Biochemist: How can a binder grip a surface where greasy tryptophan and leucine side chains lie among positively charged arginines and lysines? That is the problem at this site on a MarR family transcriptional regulator.

The target sequence is: MSIAVKRAYDEPAKDDGYRVLVERLWPRGMKKEAVPLDQWAKELAPSTALRKWFGHDPARWDGFRHRYAGELDGLVEHWQPLAERSARHKVTLIYSARDEEHNSALVLRDYLQNWLRTHGPR

The starting design, a minibinder with two helices, is: DESEIFKRNIEVLEEIIEEYREALRAYENLPKDASSEERKEIRELIEFIRDEIYDVMEQIAEQ

A model of the two together, with the target as the first chain:
């Protein structure tokens, strides 16, 4: 079971496994071939209001984590297939944010890992 | 492949335009006694969404 995160601007690797873009917008300036993807899951991106509220402010990070997890609670049909895939194959969540320590992909990774611990493989 | 990115960008633009309309309706529906802070929050959201519309339009124009 493995879920990784990677910036869209970093070099693709074969060890990335199943590559999922978890942003609403395509990475600016990147051609299609530079960002190979198995899935573009724009539905999993945080809401516009939440992104505006967060504003990339590290002081709001704990609040962002809670609010975004709350949004994911309503998106089960979109993320559950990814969680189940990650139990058997590596999944890499691709994100565009510059801040590698405070971004939505980290929250989504932790959310999926937590769900698997409590609802695990059948 | 390239046409799929264009198609997805058009879909995103349509979604963001609807979010813009929703924010405008929320502003219109503010109670008369809504605080200046409440009005400011919705106004800033409207501006944020408008900026995102421009970003998506710029990406589409680059294709």
């Amino acid at each position: 079971m493995s879920i990784a995160v990677k910036r869209a601007y970093d070099e693709p690797a074969k060890d990335d496994g199943y590559r999922v873009l978890v942003e609403r917008l395509w990475p600016r300036g990147m051609k299609k071939e530079a960002v190979p993807l198995d899935q573009w899951a724009k539905e999993l991106a945080p809401s516009t209001a939440l992104r505006k509220w967060f504003g990339h402010d590290p002081a709001r990070w704990d609040g962002f984590r809670h609010r975004y997890a709350g949004e994911l609670d309503g998106l089960v049909e979109h993320w559950q297939p990814l969680a189940e895939r990650s139990a058997r194959h590596k999944v890499t969540l691709i994100y565009s944010a510059r801040d590698e320590e405070h971004n939505s992909a980290l929250v989504l990774r932790d959310y999926l890992q937590n769900w698997l611990r409590t609802h695990g493989p059948r | 492949d390239e046409s799929e990115i264009f198609k997805r960008n058009i879909e995103v633009l349509e979604e963001i335009i609807e979010e813009y309309r929703e924010a405008l309706r929320a502003y219109e529906n503010l109670p008369k006694d809504a605080s200046s802070e409440e009005r400011k929050e919705i106004r800033e959201l409207i501006e944020f969404i408008r900026d995102e519309i421009y970003d998506v339009m710029e990406q589409i124009a680059e294709q």

Structural biologist: It has to cover nonpolar surface while leaving those charges access to water or polar partners. All structures and binding outcomes here are computed predictions, with no measurements behind them.

Biochemist: Do D1E and L45D give the binder better affinity?

Structural biologist: No, predicted affinity is about equal. In helix 2, Asp45 trades leucine's packing against target Ala49 for a salt bridge to target Lys52, while Glu1 makes no lasting contact. The start remains our working design, which only an improved candidate replaces.

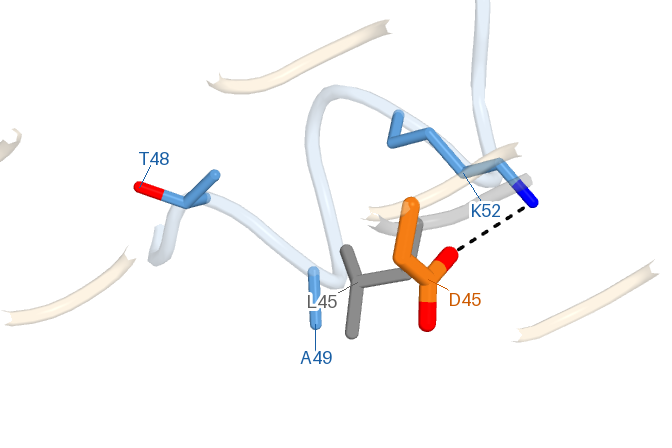
L45D beside target Thr48, Ala49 and Lys52, with the old side chain gray, the new one orange and target residues blue. In every panel, a dashed line is a polar contact in that particular model; the text counts only contacts that most of the models share.

Biochemist: Is the interaction likely to be reinforced by D1L with L45I?

Structural biologist: No, it is predicted to be undermined. Position 1 still only brushes target Lys32. Ile45 loses the packing against target Ala49 and merely grazes Lys52, perhaps costly without a compensating salt bridge.

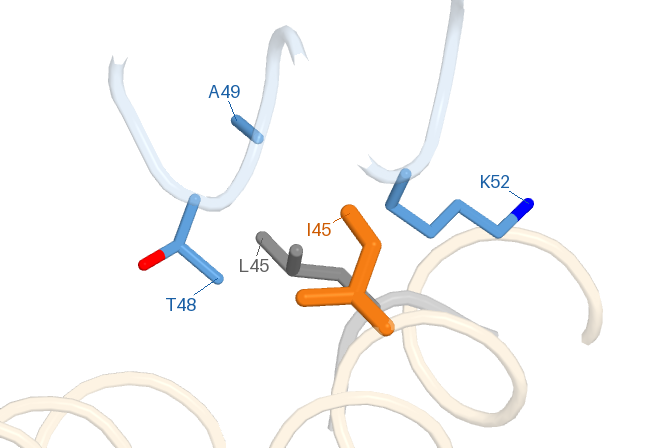
L45I beside target Thr48, Ala49 and Lys52.

Biochemist: Does the candidate with I16Y and E19Q bind less well than the working design?

Structural biologist: Yes, less well in the prediction. In helix 1, Tyr16 exchanges packing against target Arg24 for a hydrogen bond to Arg51. Neutral Gln19 keeps its hydrogen bond to target Thr48 but loses the Arg24 salt bridge. Releasing that arginine may be the cost.

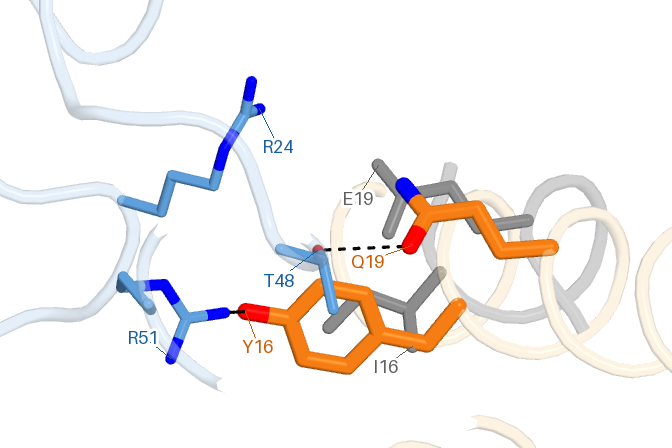
I16Y and E19Q with target Arg24, Thr48 and Arg51.

Biochemist: Is N9L with E62L an upgrade or a downgrade?

Structural biologist: A large predicted upgrade. Leu9 rests against target Trp40, which asparagine scarcely reaches. Leu62 gives up a salt bridge to target Arg28 and lies along the target loop at Gly29, Met30 and Lys31. Burying nonpolar surface probably helps, though neither mutation can take sole credit. Both enter the working design.

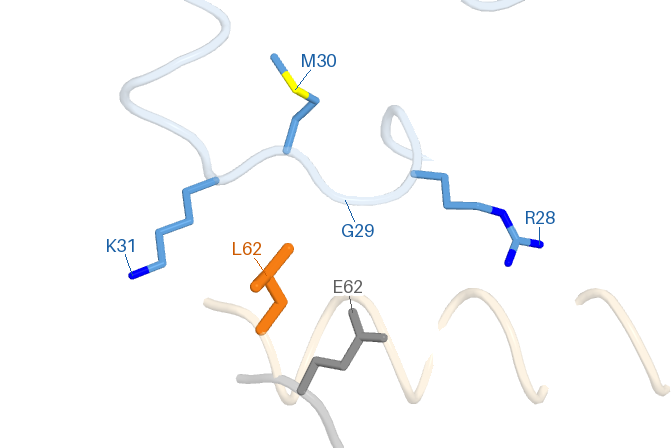
E62L with target Arg28, Gly29, Met30 and Lys31.

Biochemist: How do R8Q and D55H affect recognition of the target?

Structural biologist: Predicted recognition improves. Gln8 stays against target Trp40, losing a backbone hydrogen bond there and a salt bridge to target Glu43, but removing a positive charge beside target Lys42. His55 replaces a salt bridge to target Arg28 with packing and a hydrogen bond, touches target Leu25, and hydrogen-bonds to the target's Trp26 backbone. Less repulsion and a closer fit may both contribute, and both mutations are kept.

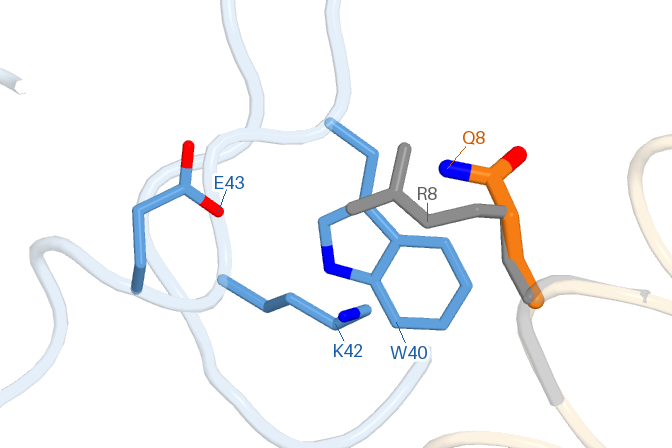
R8Q with target Trp40, Lys42 and Glu43.

Biochemist: What happens to binding if we go with F48W and E52W?

Structural biologist: It is predicted to get much weaker. Trp48 covers the same target residues as phenylalanine: Thr48, Arg51 and Lys52. Trp52 adds packing but forfeits the salt bridge to target Arg51. The lost charge or crowding by two bulky rings could be responsible.

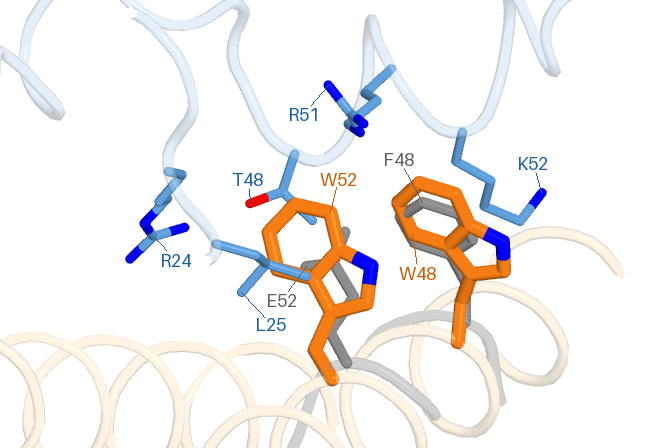
F48W and E52W with target Leu25, Thr48, Arg51 and Lys52.

Biochemist: Do L9Y and E19N give better affinity than the working design has?

Structural biologist: No, far poorer predicted affinity. Tyr9 meets target Trp26 and Trp40, as leucine does. Asn19 still hydrogen-bonds to target Thr48 but cannot form the salt bridge to Arg24. That again suggests the charge matters, although tyrosine may also fit less well.

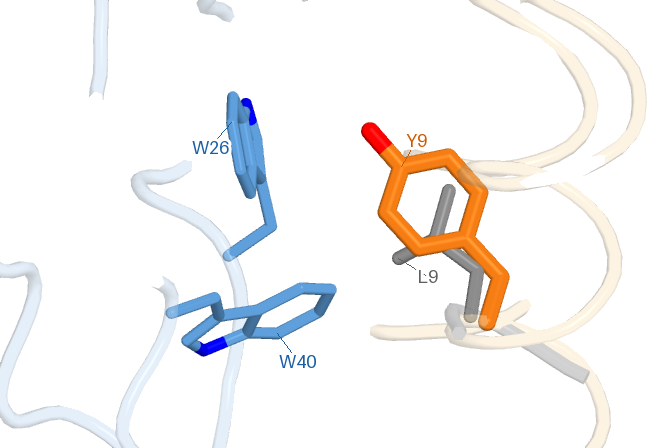
L9Y with target Trp26 and Trp40.

Biochemist: Are I5F and L45M likely to reinforce the interaction?

Structural biologist: Yes, reinforcement is predicted. Phe5 keeps isoleucine's contacts with target Trp26 and Lys32 and also reaches Trp40. Flexible Met45 spans target Ala49 and Lys52, where the working design's leucine leans only on Lys52. Broader nonpolar coverage plausibly helps, and both mutations carry forward.

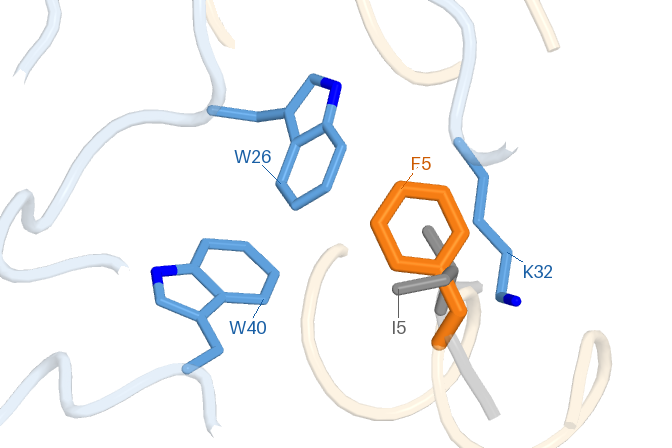
I5F with target Trp26, Lys32 and Trp40.

Biochemist: Does the candidate with D1S and R43K bind less well?

Structural biologist: No, it is expected to bind just as well. Position 1 only skims target Lys32, and position 43 has no persistent target contact with either side chain.

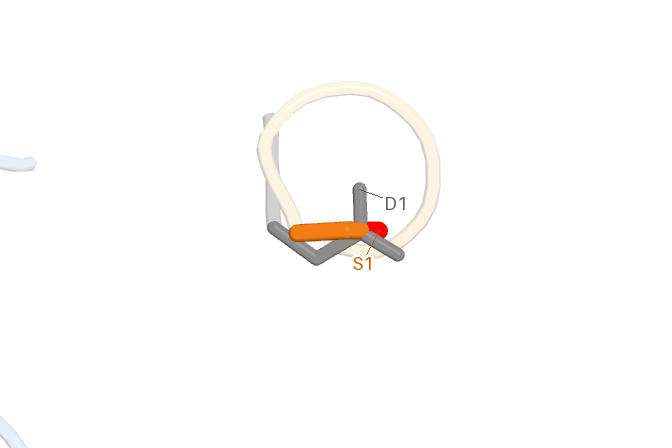
D1S, with no target residue near enough to draw.

Biochemist: Is I16L with F48Y an upgrade or a downgrade?

Structural biologist: Neither; the prediction is a sideways move. Leu16 settles against target Arg24, and Tyr48 preserves the ring's contacts with target Thr48, Arg51 and Lys52. Binder Ile49 loses touch with target Thr48, possibly offsetting any gain.

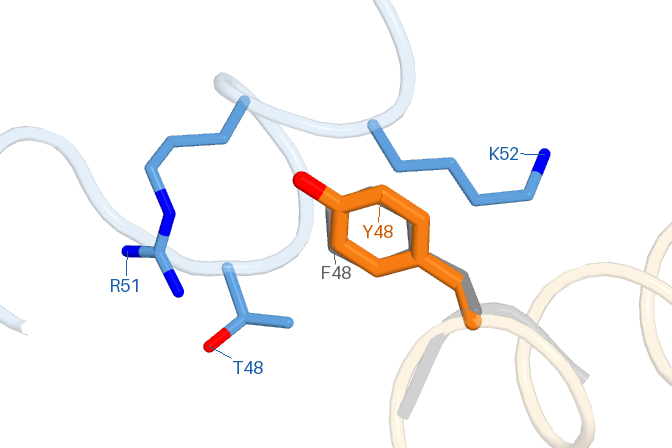
F48Y with target Thr48, Arg51 and Lys52.

Biochemist: What is the effect of V12W and H55Y on recognition?

Structural biologist: Predicted recognition suffers. Trp12 reaches target Arg24 but abandons Trp40, and binder Glu11 and Glu15 lose their salt bridges to target Lys42 and Arg24. Tyr55 retains much of histidine's loop contact. Bulk at position 12 may disturb its neighbours, though either mutation could be at fault.

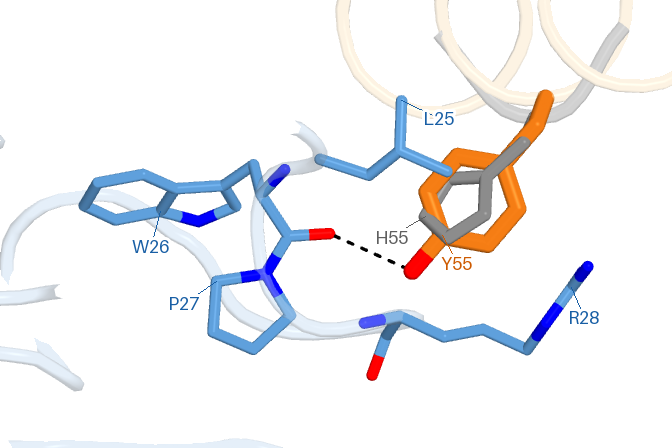
H55Y with target Leu25, Trp26, Pro27 and Arg28.

Biochemist: What happens to binding with D1A and E58D?

Structural biologist: Nothing really; modelled binding is roughly unchanged. Ala1 remains peripheral, and the shorter Asp58 drops the salt bridge to target Arg28. That bridge seems dispensable, perhaps because binder His55 and Gln59 also engage the arginine.

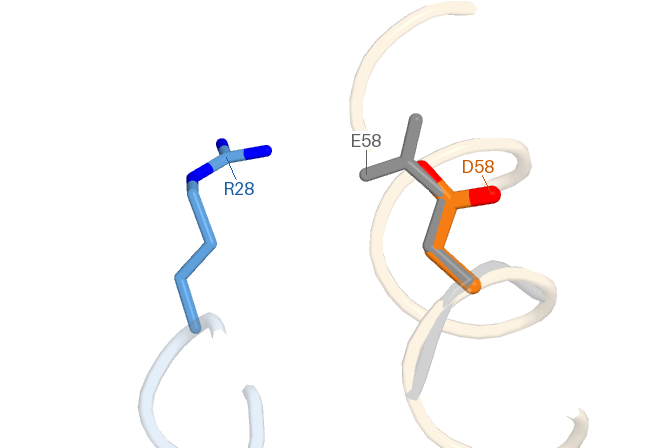
E58D with target Arg28.

Biochemist: Do F5L and I16L raise affinity?

Structural biologist: No, computed affinity is about equal. Leu5 covers target Trp26, Lys32 and Trp40 just as phenylalanine does, and Leu16 again meets target Arg24. An aromatic ring appears optional at position 5, at least alongside Leu16.

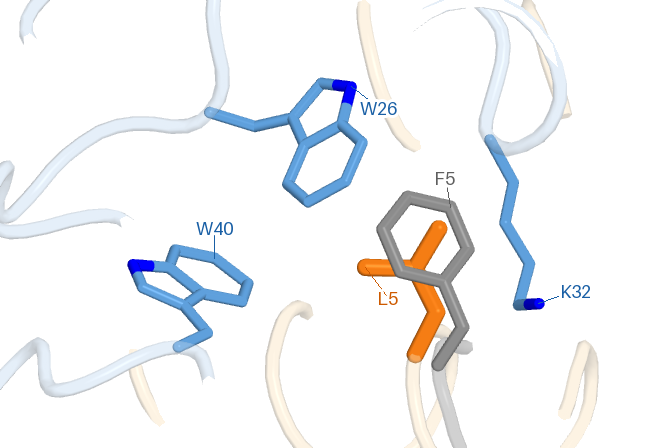
F5L with target Trp26, Lys32 and Trp40.

Biochemist: Is the interaction likely to be reinforced by V12Y and E19S?

Structural biologist: No, it is predicted to be severely undermined. Tyr12 leaves target Trp40 for Arg24 and Leu25, and hydrogen-bonds to target Arg51. Little Ser19 loses both of glutamate's target partners, Arg24 and Thr48. The new contacts apparently cannot make up for those surrendered.

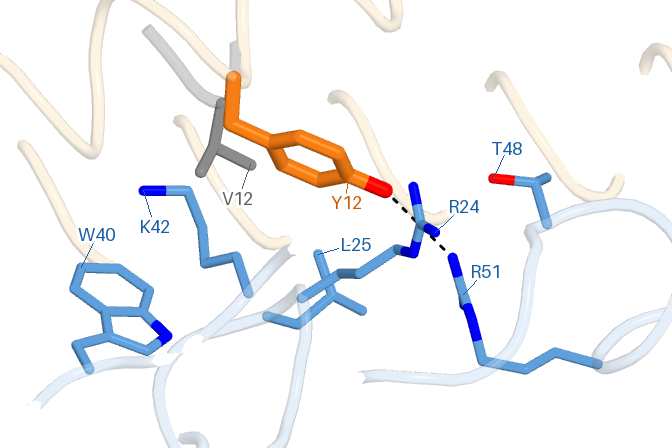
V12Y with target Arg24, Leu25, Trp40, Lys42 and Arg51.

Biochemist: Does the candidate with D1G and E11K bind less well?

Structural biologist: No, just as well by prediction. Gly1 hardly engages the target, and Lys11 loses glutamate's salt bridge to target Lys42. Exposed ion pairs often contribute little because water competes for them, which may apply here.

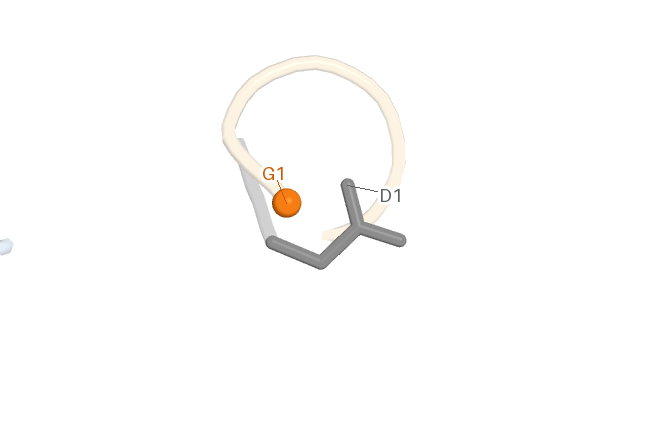
D1G, with no target residue close enough to show.

Biochemist: Is F5R with F48N an upgrade or a downgrade?

Structural biologist: A steep predicted downgrade. Arg5 keeps the same target neighbours but brings a charge near Lys32. Asn48 loses the ring's packing and only grazes target Lys52, while binder Met45 and Ile49 lose contacts too. Either the added charge or the loosened patch could explain it.

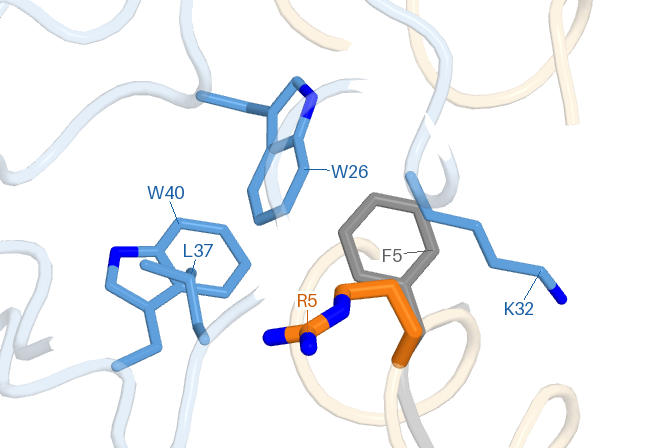
F5R with target Trp26, Lys32, Leu37 and Trp40.

Biochemist: How does recognition respond to E15R and E44L?

Structural biologist: It looks essentially the same in the prediction. Arg15 puts a like charge beside target Arg24 in place of a salt bridge, and Leu44 gives up the bridge to target Lys52. The contacts do not explain why this is tolerated.

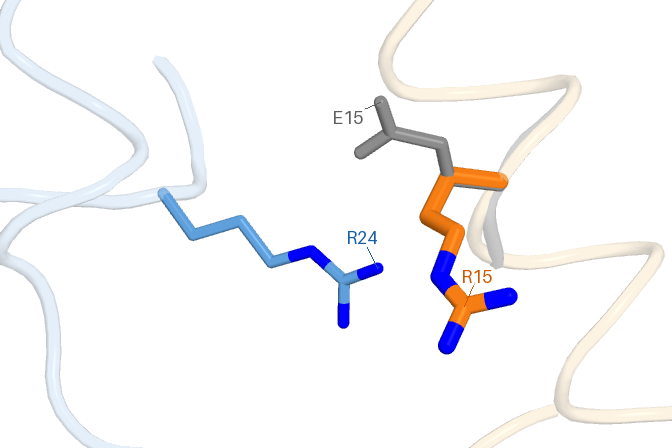
E15R with target Arg24.

Biochemist: What happens if we go with E19N and V56W?

Structural biologist: Predicted binding gets far weaker. Trp56 gains packing against target Leu25, Trp26 and Trp40, but Asn19 loses the bridge to target Arg24, and binder His55 loses its hydrogen bond to target Arg28. The missing carboxylate is a recurring suspect, though the added bulk may contribute.

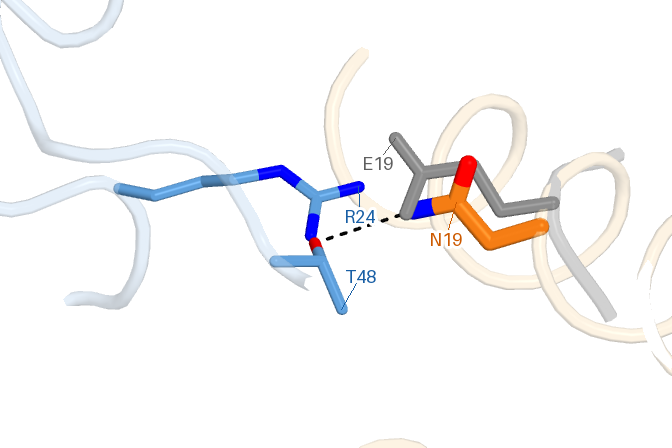
E19N with target Arg24 and Thr48.

Biochemist: Do H55L and Q63W give better affinity?

Structural biologist: No, poorer predicted affinity. Leu55 still touches target Arg28 but lacks histidine's hydrogen bonds and its contact with target Leu25. At the binder's tail, Trp63 lets go of target Lys31 and the backbone of Met30 and Lys32. Both changes probably loosen the hold on that loop.

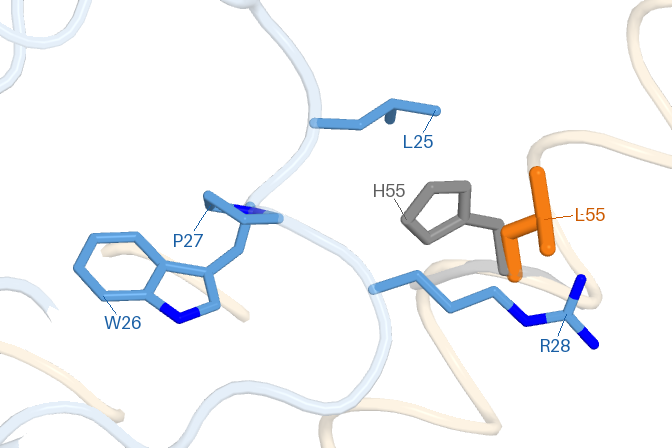
H55L with target Leu25, Trp26, Pro27 and Arg28.

Biochemist: Which design comes out best overall?

Structural biologist: The one carrying I5F, R8Q, N9L, L45M, D55H and E62L. It is predicted to bind far better than the start, with a confidently modelled interface.

Its sequence is: DESEFFKQLIEVLEEIIEEYREALRAYENLPKDASSEERKEIREMIEFIRDEIYHVMEQIALQ

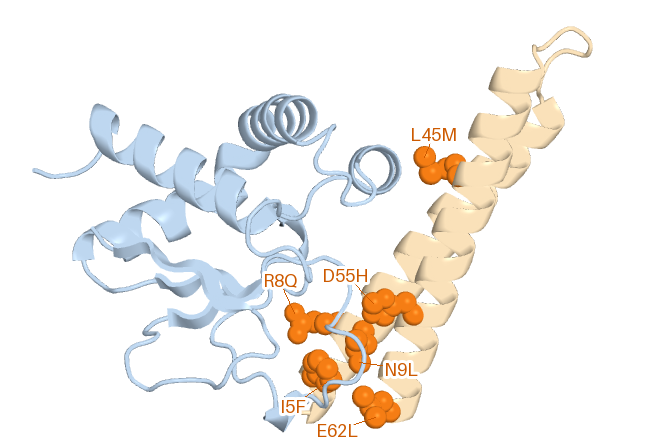
The whole final complex, with the target pale blue, the binder pale orange and side chains that differ from the start as orange spheres.

Biochemist: So what does this target want from a binder?

Structural biologist: Since the mutations come in pairs, individual roles are inferences. On helix 1, the predictions favor nonpolar coverage of target Trp26 and Trp40, with phenylalanine or leucine at position 5, leucine at 9 and compact valine at 12, alongside neutral Gln8. They also favor binder Glu19 linking target Arg24 and Thr48; every candidate replacing it fares worse.

On helix 2, they favor Met45, phenylalanine or tyrosine at 48, and Glu52 against the target helix bearing Arg51. Binder His55, Leu62 and the terminal Gln63 hold the target loop through packing and hydrogen bonds. Binder position 1 and the salt bridges from positions 11, 15, 44 and 58 look negotiable.

The predictions argue against removing the charge at binder position 19, putting large rings at 12, installing tryptophans at both 48 and 52, making 5 and 48 polar together, or stripping the hydrogen bonds from 55 and 63.